# Designing a minibinder for a DjlA-like co-chaperone domain

The target is a co-chaperone DjlA N-terminal domain-containing protein from Niveibacterium.

Target sequence: MRSYPVNSPEAAARLICMAILADGRLHDREVALLDQHMIPDAVGITKDTLVQVLLDCCRDLVDEAEQSRVHLLENARIDRLAADITRPELRRTVCSAILVMAKADGQVTVGEQRLLLQLMERWGLSLDTLAG

Starting binder: EPRSDKRIILRIALRLLIIQAKEIGGEEGEEILRKLKRLEEASDEEAERRVWELEDEVKRLRRRRRQ

Modelled complex:
Amino acid sequence: MRSYPVNSPEAAARLICMAILADGRLHDREVALLDQHMIPDAVGITKDTLVQVLLDCCRDLVDEAEQSRVHLLENARIDRLAADITRPELRRTVCSAILVMAKADGQVTVGEQRLLLQLMERWGLSLDTLAG
Amino acid sequence: EPRSDKRIILRIALRLLIIQAKEIGGEEGEEILRKLKRLEEASDEEAERRVWELEDEVKRLRRRRRQ
Repeated sequence: MRSYPVNSPEAAARLICMAILADGRLHDREVALLDQHMIPDAVGITKDTLVQVLLDCCRDLVDEAEQSRVHLLENARIDRLAADITRPELRRTVCSAILVMAKADGQVTVGEQRLLLQLMERWGLSLDTLAG
Repeated sequence: EPRSDKRIILRIALRLLIIQAKEIGGEEGEEILRKLKRLEEASDEEAERRVWELEDEVKRLRRRRRQ
């Protein structure tokens, strides 16, 4: 997967993109959240940039899949992507955005739940700290 | 099984391109939208071959419309 600067909006957006991919499809409600600018504004990028980061992520993963199976939520992958986010408020923003997207579908998938728990454990966050 | 993971990723990519393409407008926008929608029904091999070509075309058309 390509590199982004540490604490960049693109690095944060990519983790949010992993939640969409872990769900296994892009639901109409998730599309509506992108159009409403709530998630792009929270991360500090435009909607166009967020969509492009997601497309770049898809392209990178398809290239990886040329060789074999892609394991989206493999610990080494998530650890590598999470390491690019070091600021506490940005970490909270990423987890909150993932939670908002997961709730928009009306049911949190196993993949989205697993990703969120991996990030929260790595970053020492709980649902209480996300609310604060 | 590797094909199912790639298929999922390609479906998401196609949907994102449709989102971008809807913003182009005009006859060029409608033409690229038709290509993208047909590709949603295509085989995994055809989708993988064409999706990134269509992304490049969408990017080019978006840059033109902004100028």

All structures and changes in binding described here are predictions, not measurements.

## The binder's N-terminus and first helix

Problem: The reference, meaning the best design so far, is the starting binder. Its Pro2 rests against target Arg69, and its Arg62 pairs with target Asp48. Would the mutations P2N and R62K make binding suffer?

Solution: No, predicted binding holds steady. Asn2 adds hydrogen bonds to the backbone of target Ser68 and Val70, and Lys62 keeps the salt bridge, apparently with the same positive charge sufficing. Only steps that beat the reference are carried forward, so both mutations are dropped.

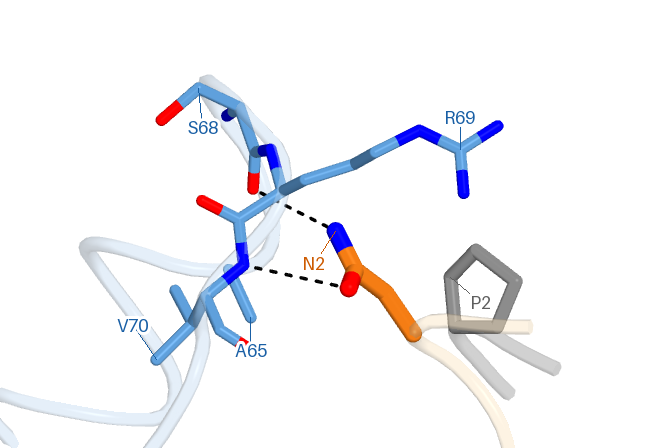
P2N near target Ser68, Arg69 and Val70, with the old side chain gray, the new one orange and target residues blue. Here and below, any dashes link polar atoms that lie close in one sampled model; the text goes by what most predictions agree on, which may be fewer bonds.

Problem: Binder Lys6 grazes target Val62, Ala65 and Glu66, while binder Leu17 lies against target Leu55. How would you rate K6R with L17M?

Solution: Neutral, most likely. Arg6 hydrogen-bonds to the backbone of target Ala65, and Met17 keeps the Leu55 contact. Both swaps preserve the side chain's character, which may explain the tie.

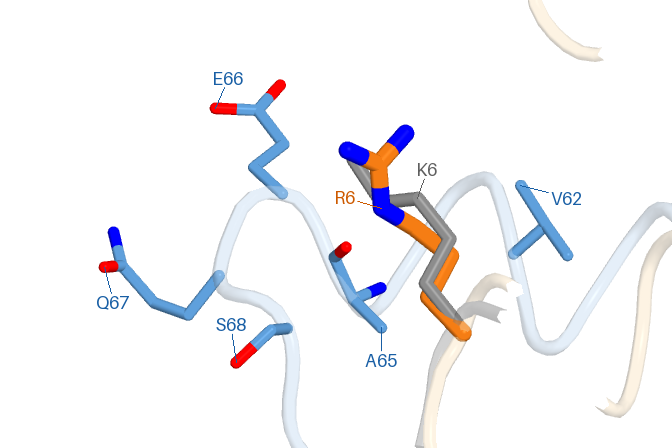
K6R beside target Val62, Ala65 and Glu66.

Problem: Binder Arg15 leans on target Leu26, hydrogen-bonds to its backbone and pairs with target Asp28. Binder Arg66, in helix 3, has no steady partner. How would R15V with R66Q change engagement?

Solution: Predicted engagement weakens. Val15 retains only the Leu26 packing, and Gln66 just brushes target Asp48. Short valine probably offers nothing to replace arginine's polar contacts.

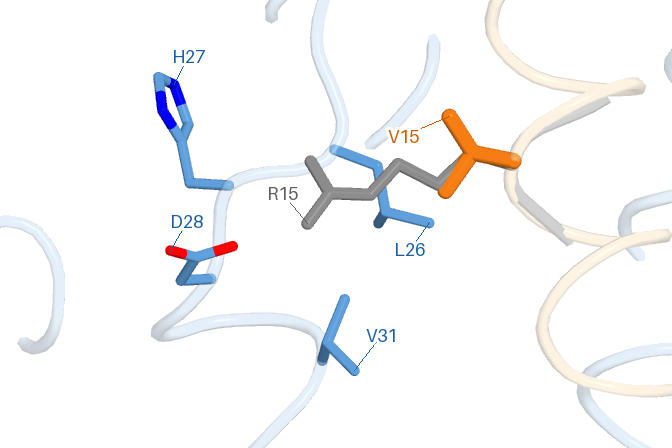
R15V facing target Leu26, Asp28 and Val31.

Problem: Binder Leu10 touches target Val62, and Arg15 holds target Leu26 and Asp28. Were the binder to carry L10Y and R15Q, how would it fare?

Solution: Likely worse than the reference. Tyr10 still meets Val62, and Gln15 keeps both Leu26 contacts but loses the salt bridge. That uncompensated loss may be the cost, although tyrosine could share the blame.

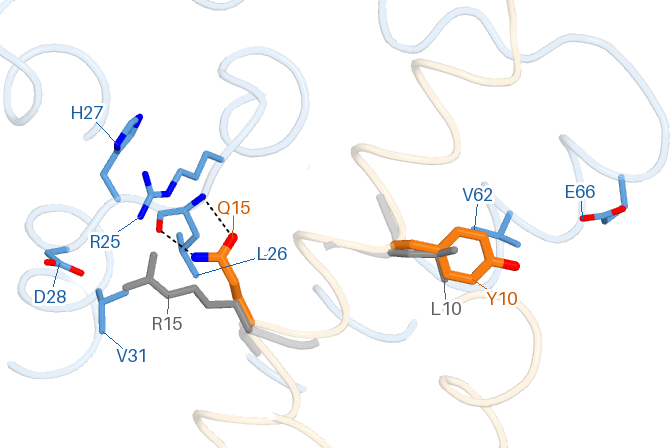
R15Q and L10Y with target Leu26, Asp28 and Val62.

Problem: Binder Ile9 sits against target Cys58, Leu61 and Val62. Binder Gln20 touches target Val51 and hydrogen-bonds to Gln52. Do I9W and Q20Y leave binding unchanged?

Solution: Yes, predicted binding is about the same. Trp9 shifts to target Leu21, Leu61 and Val70, while Tyr20 covers Val51 and Leu55 and bonds to the Asp48 backbone. Binder Leu10 loses its contact and Arg15 its hydrogen bond, so gains and losses may cancel.

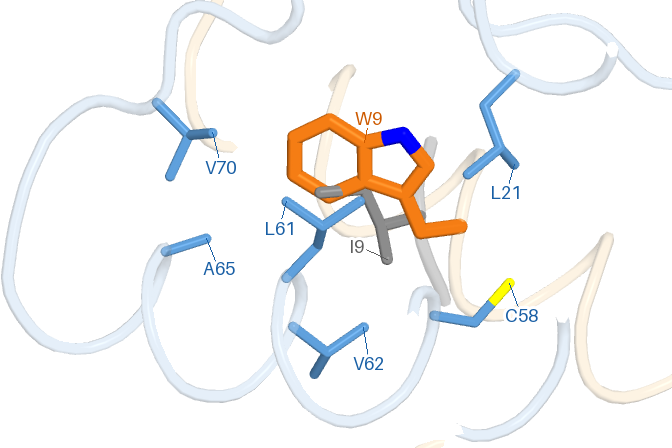
I9W among target Leu21, Cys58, Leu61, Val62 and Val70.

Problem: Binder Glu1 hardly reaches target Arg69, and Lys6 skims target Val62, Ala65 and Glu66. Are the charge reversals E1R and K6E positive, negative or null for affinity?

Solution: Null, most likely. Arg1 finds no lasting partner, and Glu6 lies on target Val62 near the like-charged Glu66. Charge at these peripheral positions seems to matter little here.

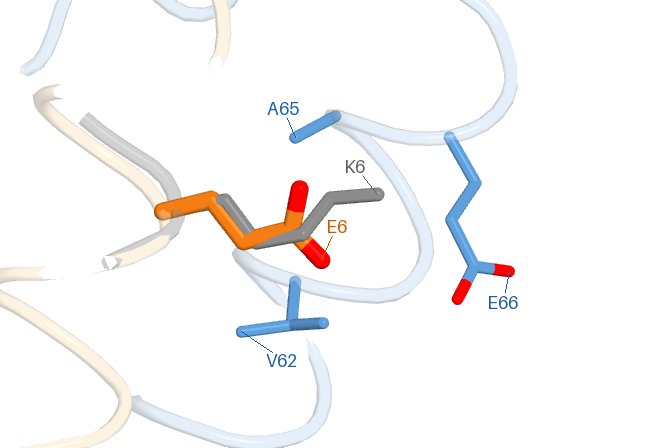
K6E near target Val62, Ala65 and Glu66.

Problem: Binder Lys6 only grazes the target around Ala65, while Gln20 contacts target Val51 and Gln52. Would binding suffer with K6V and Q20Y?

Solution: No, it is predicted to hold steady. Val6 remains marginal, and Tyr20 again bonds to the backbone of target Asp48 and covers Val51 and Leu55. There appears to be room for this ring, but no evident reward.

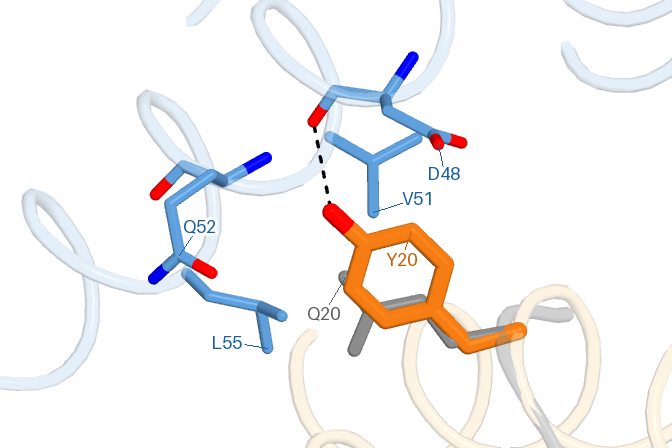
Q20Y alongside target Asp48, Val51, Gln52 and Leu55.

## The face against target Leu55 to Val62, and its edges

Problem: Binder Ala13 rests on target Cys58. Binder Glu48, in helix 3, touches target Val62 near Glu66. How would you rate A13L with E48G?

Solution: Very harmful, most likely. Leu13 reaches target Leu55 as well as Cys58, but Gly48 makes no steady contact. Binder Leu10 loses target Val62, and binder Trp52 loses Cys58. Leucine may wedge the surfaces apart, and glycine may loosen the helix.

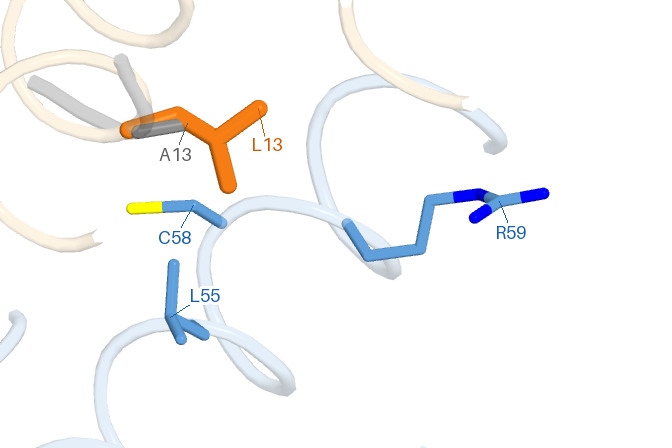
A13L against target Leu55, Cys58 and Arg59.

Problem: Binder Ile8 lies on target Gly24, and Leu17 on target Leu55. How would I8N with L17F change engagement?

Solution: Engagement is expected to weaken. Both new residues keep those partners, though binder Glu55 loses its hydrogen bond to target Gln52. The contacts explain little, but a rigid ring may fit poorly at position 17.

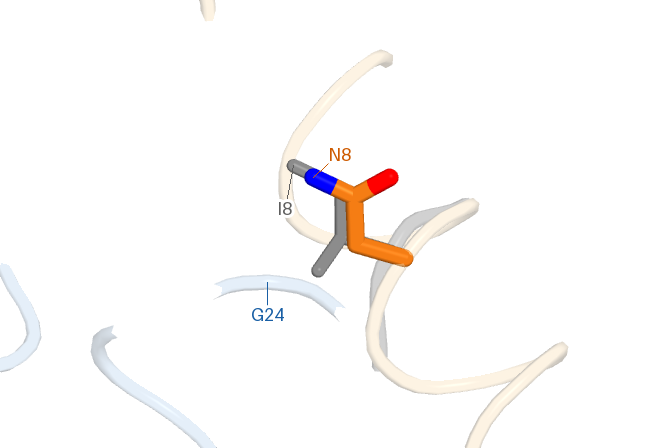
I8N next to target Gly24.

Problem: Binder Pro2 touches target Arg69, and Glu48 touches target Val62 close to the like-charged Glu66. How would a binder carrying P2S and E48R fare?

Solution: Likely on par with the reference. Ser2 mostly lets go of Arg69, while Arg48 keeps Val62 and forms a salt bridge with Glu66. Such an exposed charge pair may be worth little, since water competes for both partners.

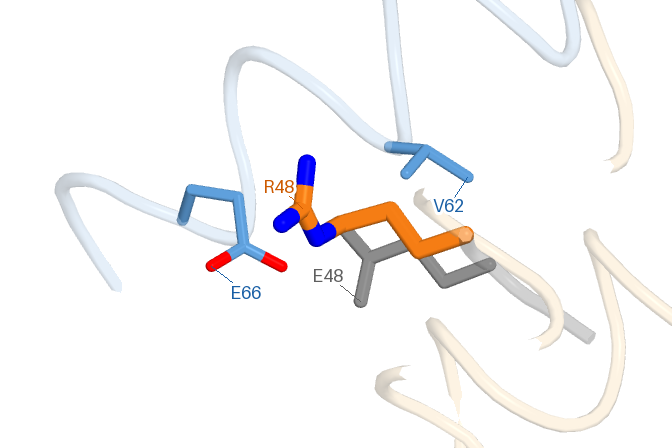
E48R with target Val62 and Glu66.

Problem: Binder Leu16 nestles among target Leu26, Val51, Leu54 and Leu55, and Ile19 touches target Val31. Do L16I and I19F leave binding unchanged?

Solution: Yes, roughly unchanged in the prediction. Ile16 gives up Val51 but keeps the three leucines, and Phe19 extends to target Asp35. Staying hydrophobic probably preserves what this patch needs.

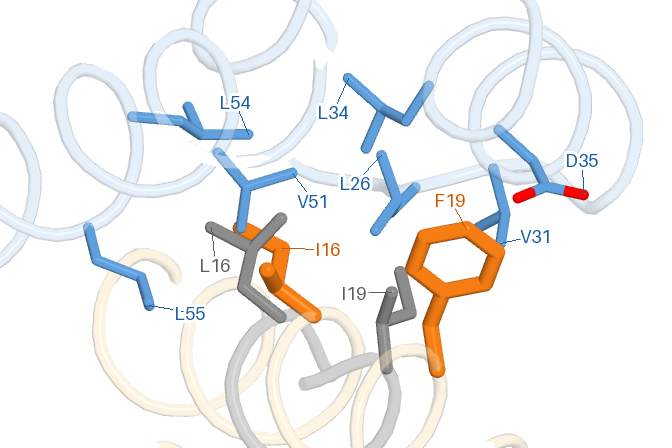
L16I and I19F with target Leu26, Val31, Asp35, Leu54 and Leu55.

Problem: Binder Leu17 meets target Leu55, and Arg66 has no stable contact. Are L17H and R66H positive, negative or null for affinity?

Solution: Negative, most likely. His17 still touches Leu55, and His66 scarcely reaches target Asp48. As in the Phe17 variant, binder Glu55 loses its bond to target Gln52. Position 17 may prefer a flexible hydrophobic chain to a ring, though neither ring is tested alone.

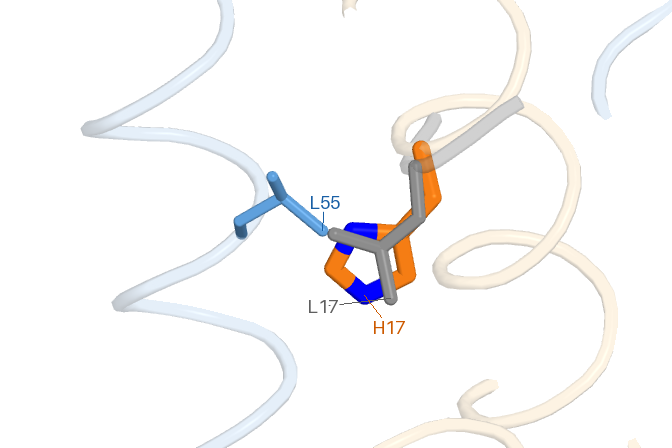
L17H against target Leu55.

Problem: Binder Ala13 contacts target Cys58, and Glu48 contacts target Val62. Would A13V with E48K make binding suffer?

Solution: Yes, predicted binding suffers. Val13 adds target Leu55, while Lys48 trades Val62 for a salt bridge with target Glu66. Crowding at position 13 is again plausible, but both enlargements come with a mutation at 48, so the cause stays uncertain.

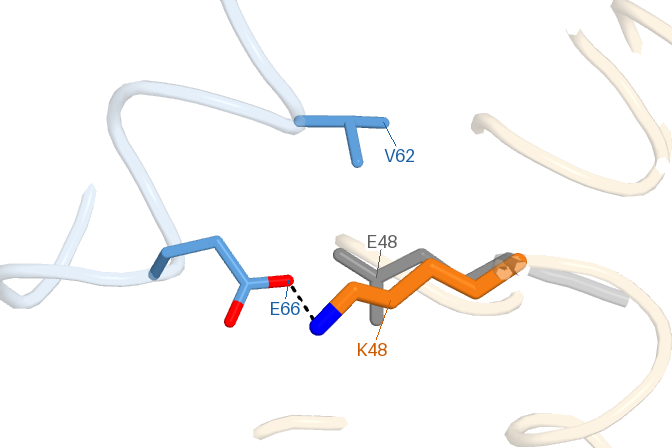
E48K near target Val62 and Glu66.

## The target's loops and the binder's third helix

Problem: Binder Ile8 touches target Gly24, while Arg15 grips target Leu26 and pairs with Asp28. How would you rate I8D with R15F?

Solution: Beneficial, most likely, and this design becomes the reference. Asp8 hardly touches Gly24, while Phe15 spreads over target Leu26 and Val31. Binder Ser4 also gains a backbone hydrogen bond with target Val70. The broad ring may repay the lost salt bridge as valine and glutamine could not, although Asp8 may contribute too.

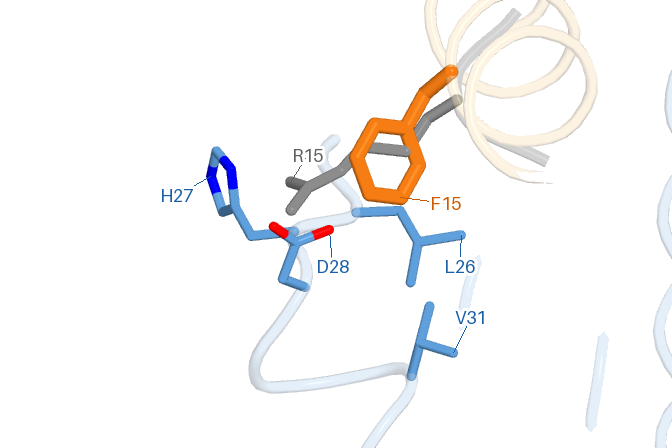
R15F beside target Leu26, His27, Asp28 and Val31.

Problem: In the new reference, binder Glu48 lies on target Val62, and Lys59 brushes target Gln52. How would E48K with K59H change engagement?

Solution: Predicted engagement weakens sharply. Lys48 touches target Val62 and Glu66, and His59 hydrogen-bonds to Gln52. However, binder Pro2, Ser4 and Lys6 lose contacts with target Arg114, Val70 and Gln67, respectively. A loosened N-terminus may explain the drop, though the local contacts do not show why it loosens.

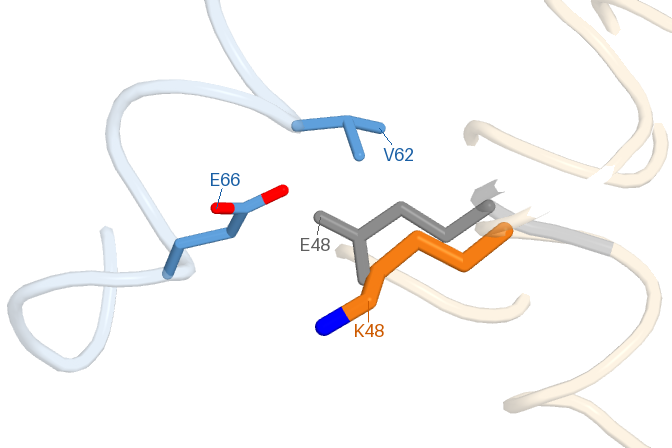
E48K alongside target Val62 and Glu66.

Problem: Binder Lys6 now lies against target Val62 and Ser68, bonding to the backbone of Gln67 and Ser68. Glu48 touches target Val62. How would the binder fare with K6G and E48D?

Solution: Likely far worse than the reference. Gly6 loses those bonds, Asp48 leaves Val62 and sits near the like-charged target Glu66, and binder Leu10 also loses Val62. Both shorter residues probably strip away packing, and glycine may fray the helix.

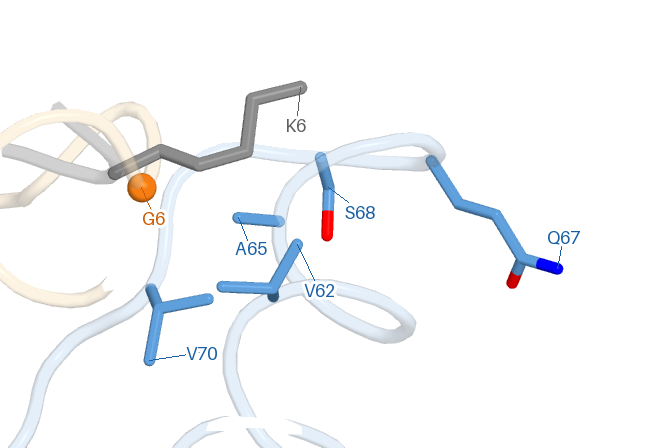
K6G near target Val62, Gln67 and Ser68.

Problem: Binder Gln20 now only skims target Val51 and Leu55, while Arg62 pairs with target Asp48. Do Q20I and R62N leave binding unchanged?

Solution: No, predicted binding falls steeply. Ile20 settles on Val51, but Asn62 loses the salt bridge. Since lysine kept that bridge and was tolerated, the missing charge is a reasonable suspect, though isoleucine is not cleared.

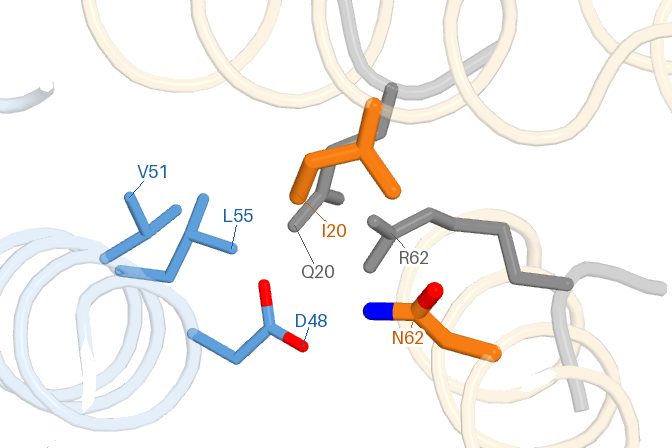
Q20I and R62N with target Asp48, Val51 and Leu55.

Problem: Binder Ile12 lies against target Leu21, Gly24, Arg25 and Leu26. Binder Glu55 hydrogen-bonds to target Gln52 near the like-charged Asp56. Are I12N and E55R positive, negative or null for affinity?

Solution: Positive, most likely, and both mutations join the reference. Asn12 keeps most of the packing and hydrogen-bonds to the backbone of Gly24 and Leu26. Arg55 pairs with Asp56, bonds to Gln52 and lies on target Leu55, despite the nearby target Arg59. Binder Asp8 also pairs with target Arg25. Satisfying the loop's backbone and turning a repulsion into an attraction could both help.

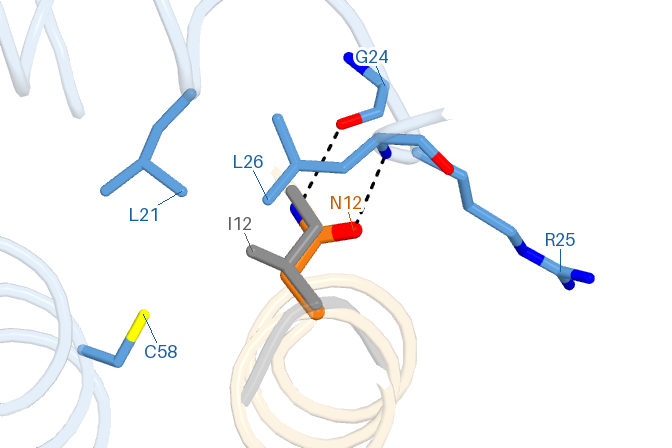
I12N against target Leu21, Gly24, Arg25 and Leu26.

Problem: Binder Asp5 grazes target Ser68, and Ile9 sits among target Cys58, Leu61, Val62 and Val70. Would D5A with I9D make binding suffer?

Solution: Yes, predicted binding suffers severely, and no reliable bound arrangement emerges. With no contacts to inspect, the likeliest explanation is the cost of burying aspartate's charge in a hydrophobic site that accepted tryptophan.

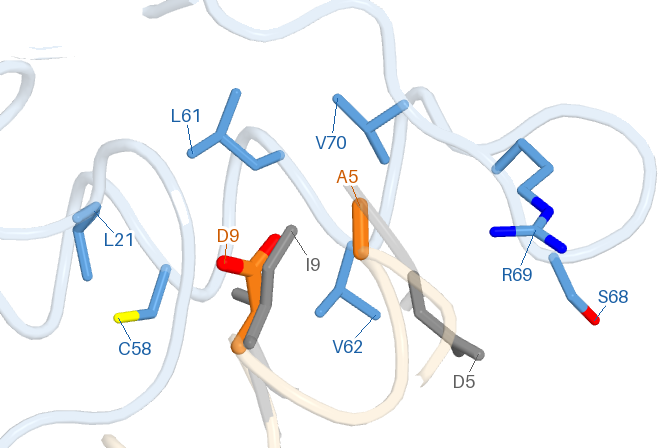
I9D and D5A laid onto the reference's pose, near target Cys58, Leu61, Val62, Ser68 and Val70.

## What the target wants

The best design carries I8D, I12N, R15F and E55R. It is predicted to bind far better than the starting binder, with a confidently modelled interface.

Final binder: EPRSDKRDILRNALFLLIIQAKEIGGEEGEEILRKLKRLEEASDEEAERRVWELRDEVKRLRRRRRQ

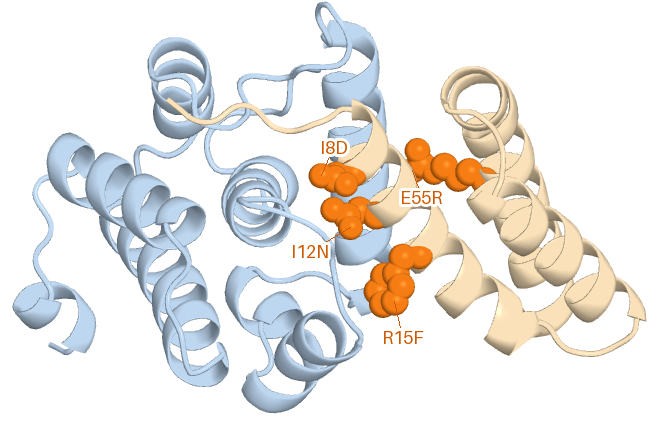
The final complex, with the target pale blue, the binder pale orange and side chains that differ from the start shown as orange spheres.

The predictions favor a hydrophobic face on the binder's first helix: Ile9 against target Leu61, Val62 and Val70, small Ala13 against Cys58, and Leu16 and Leu17 around target Leu55. At the target's loop from Gly24 to His27, they favor binder Asn12 bonding to the backbone, Phe15 covering Leu26 and nearby Val31, and Asp8 pairing with Arg25. The binder's Ser4 and Lys6 add backbone bonds to target Val70 and Ser68.

On the binder's third helix, they favor positive side chains at 55 and 62, facing target Asp56 and Asp48, and a side chain at 48 long enough to reach target Val62.

They argue against charge at binder position 9, bulk at 13, rings at 17, valine or glutamine at 15, glycine at 6, glycine, aspartate or lysine at 48, and loss of charge at 62. Because every step pairs two mutations, these preferences remain inferences.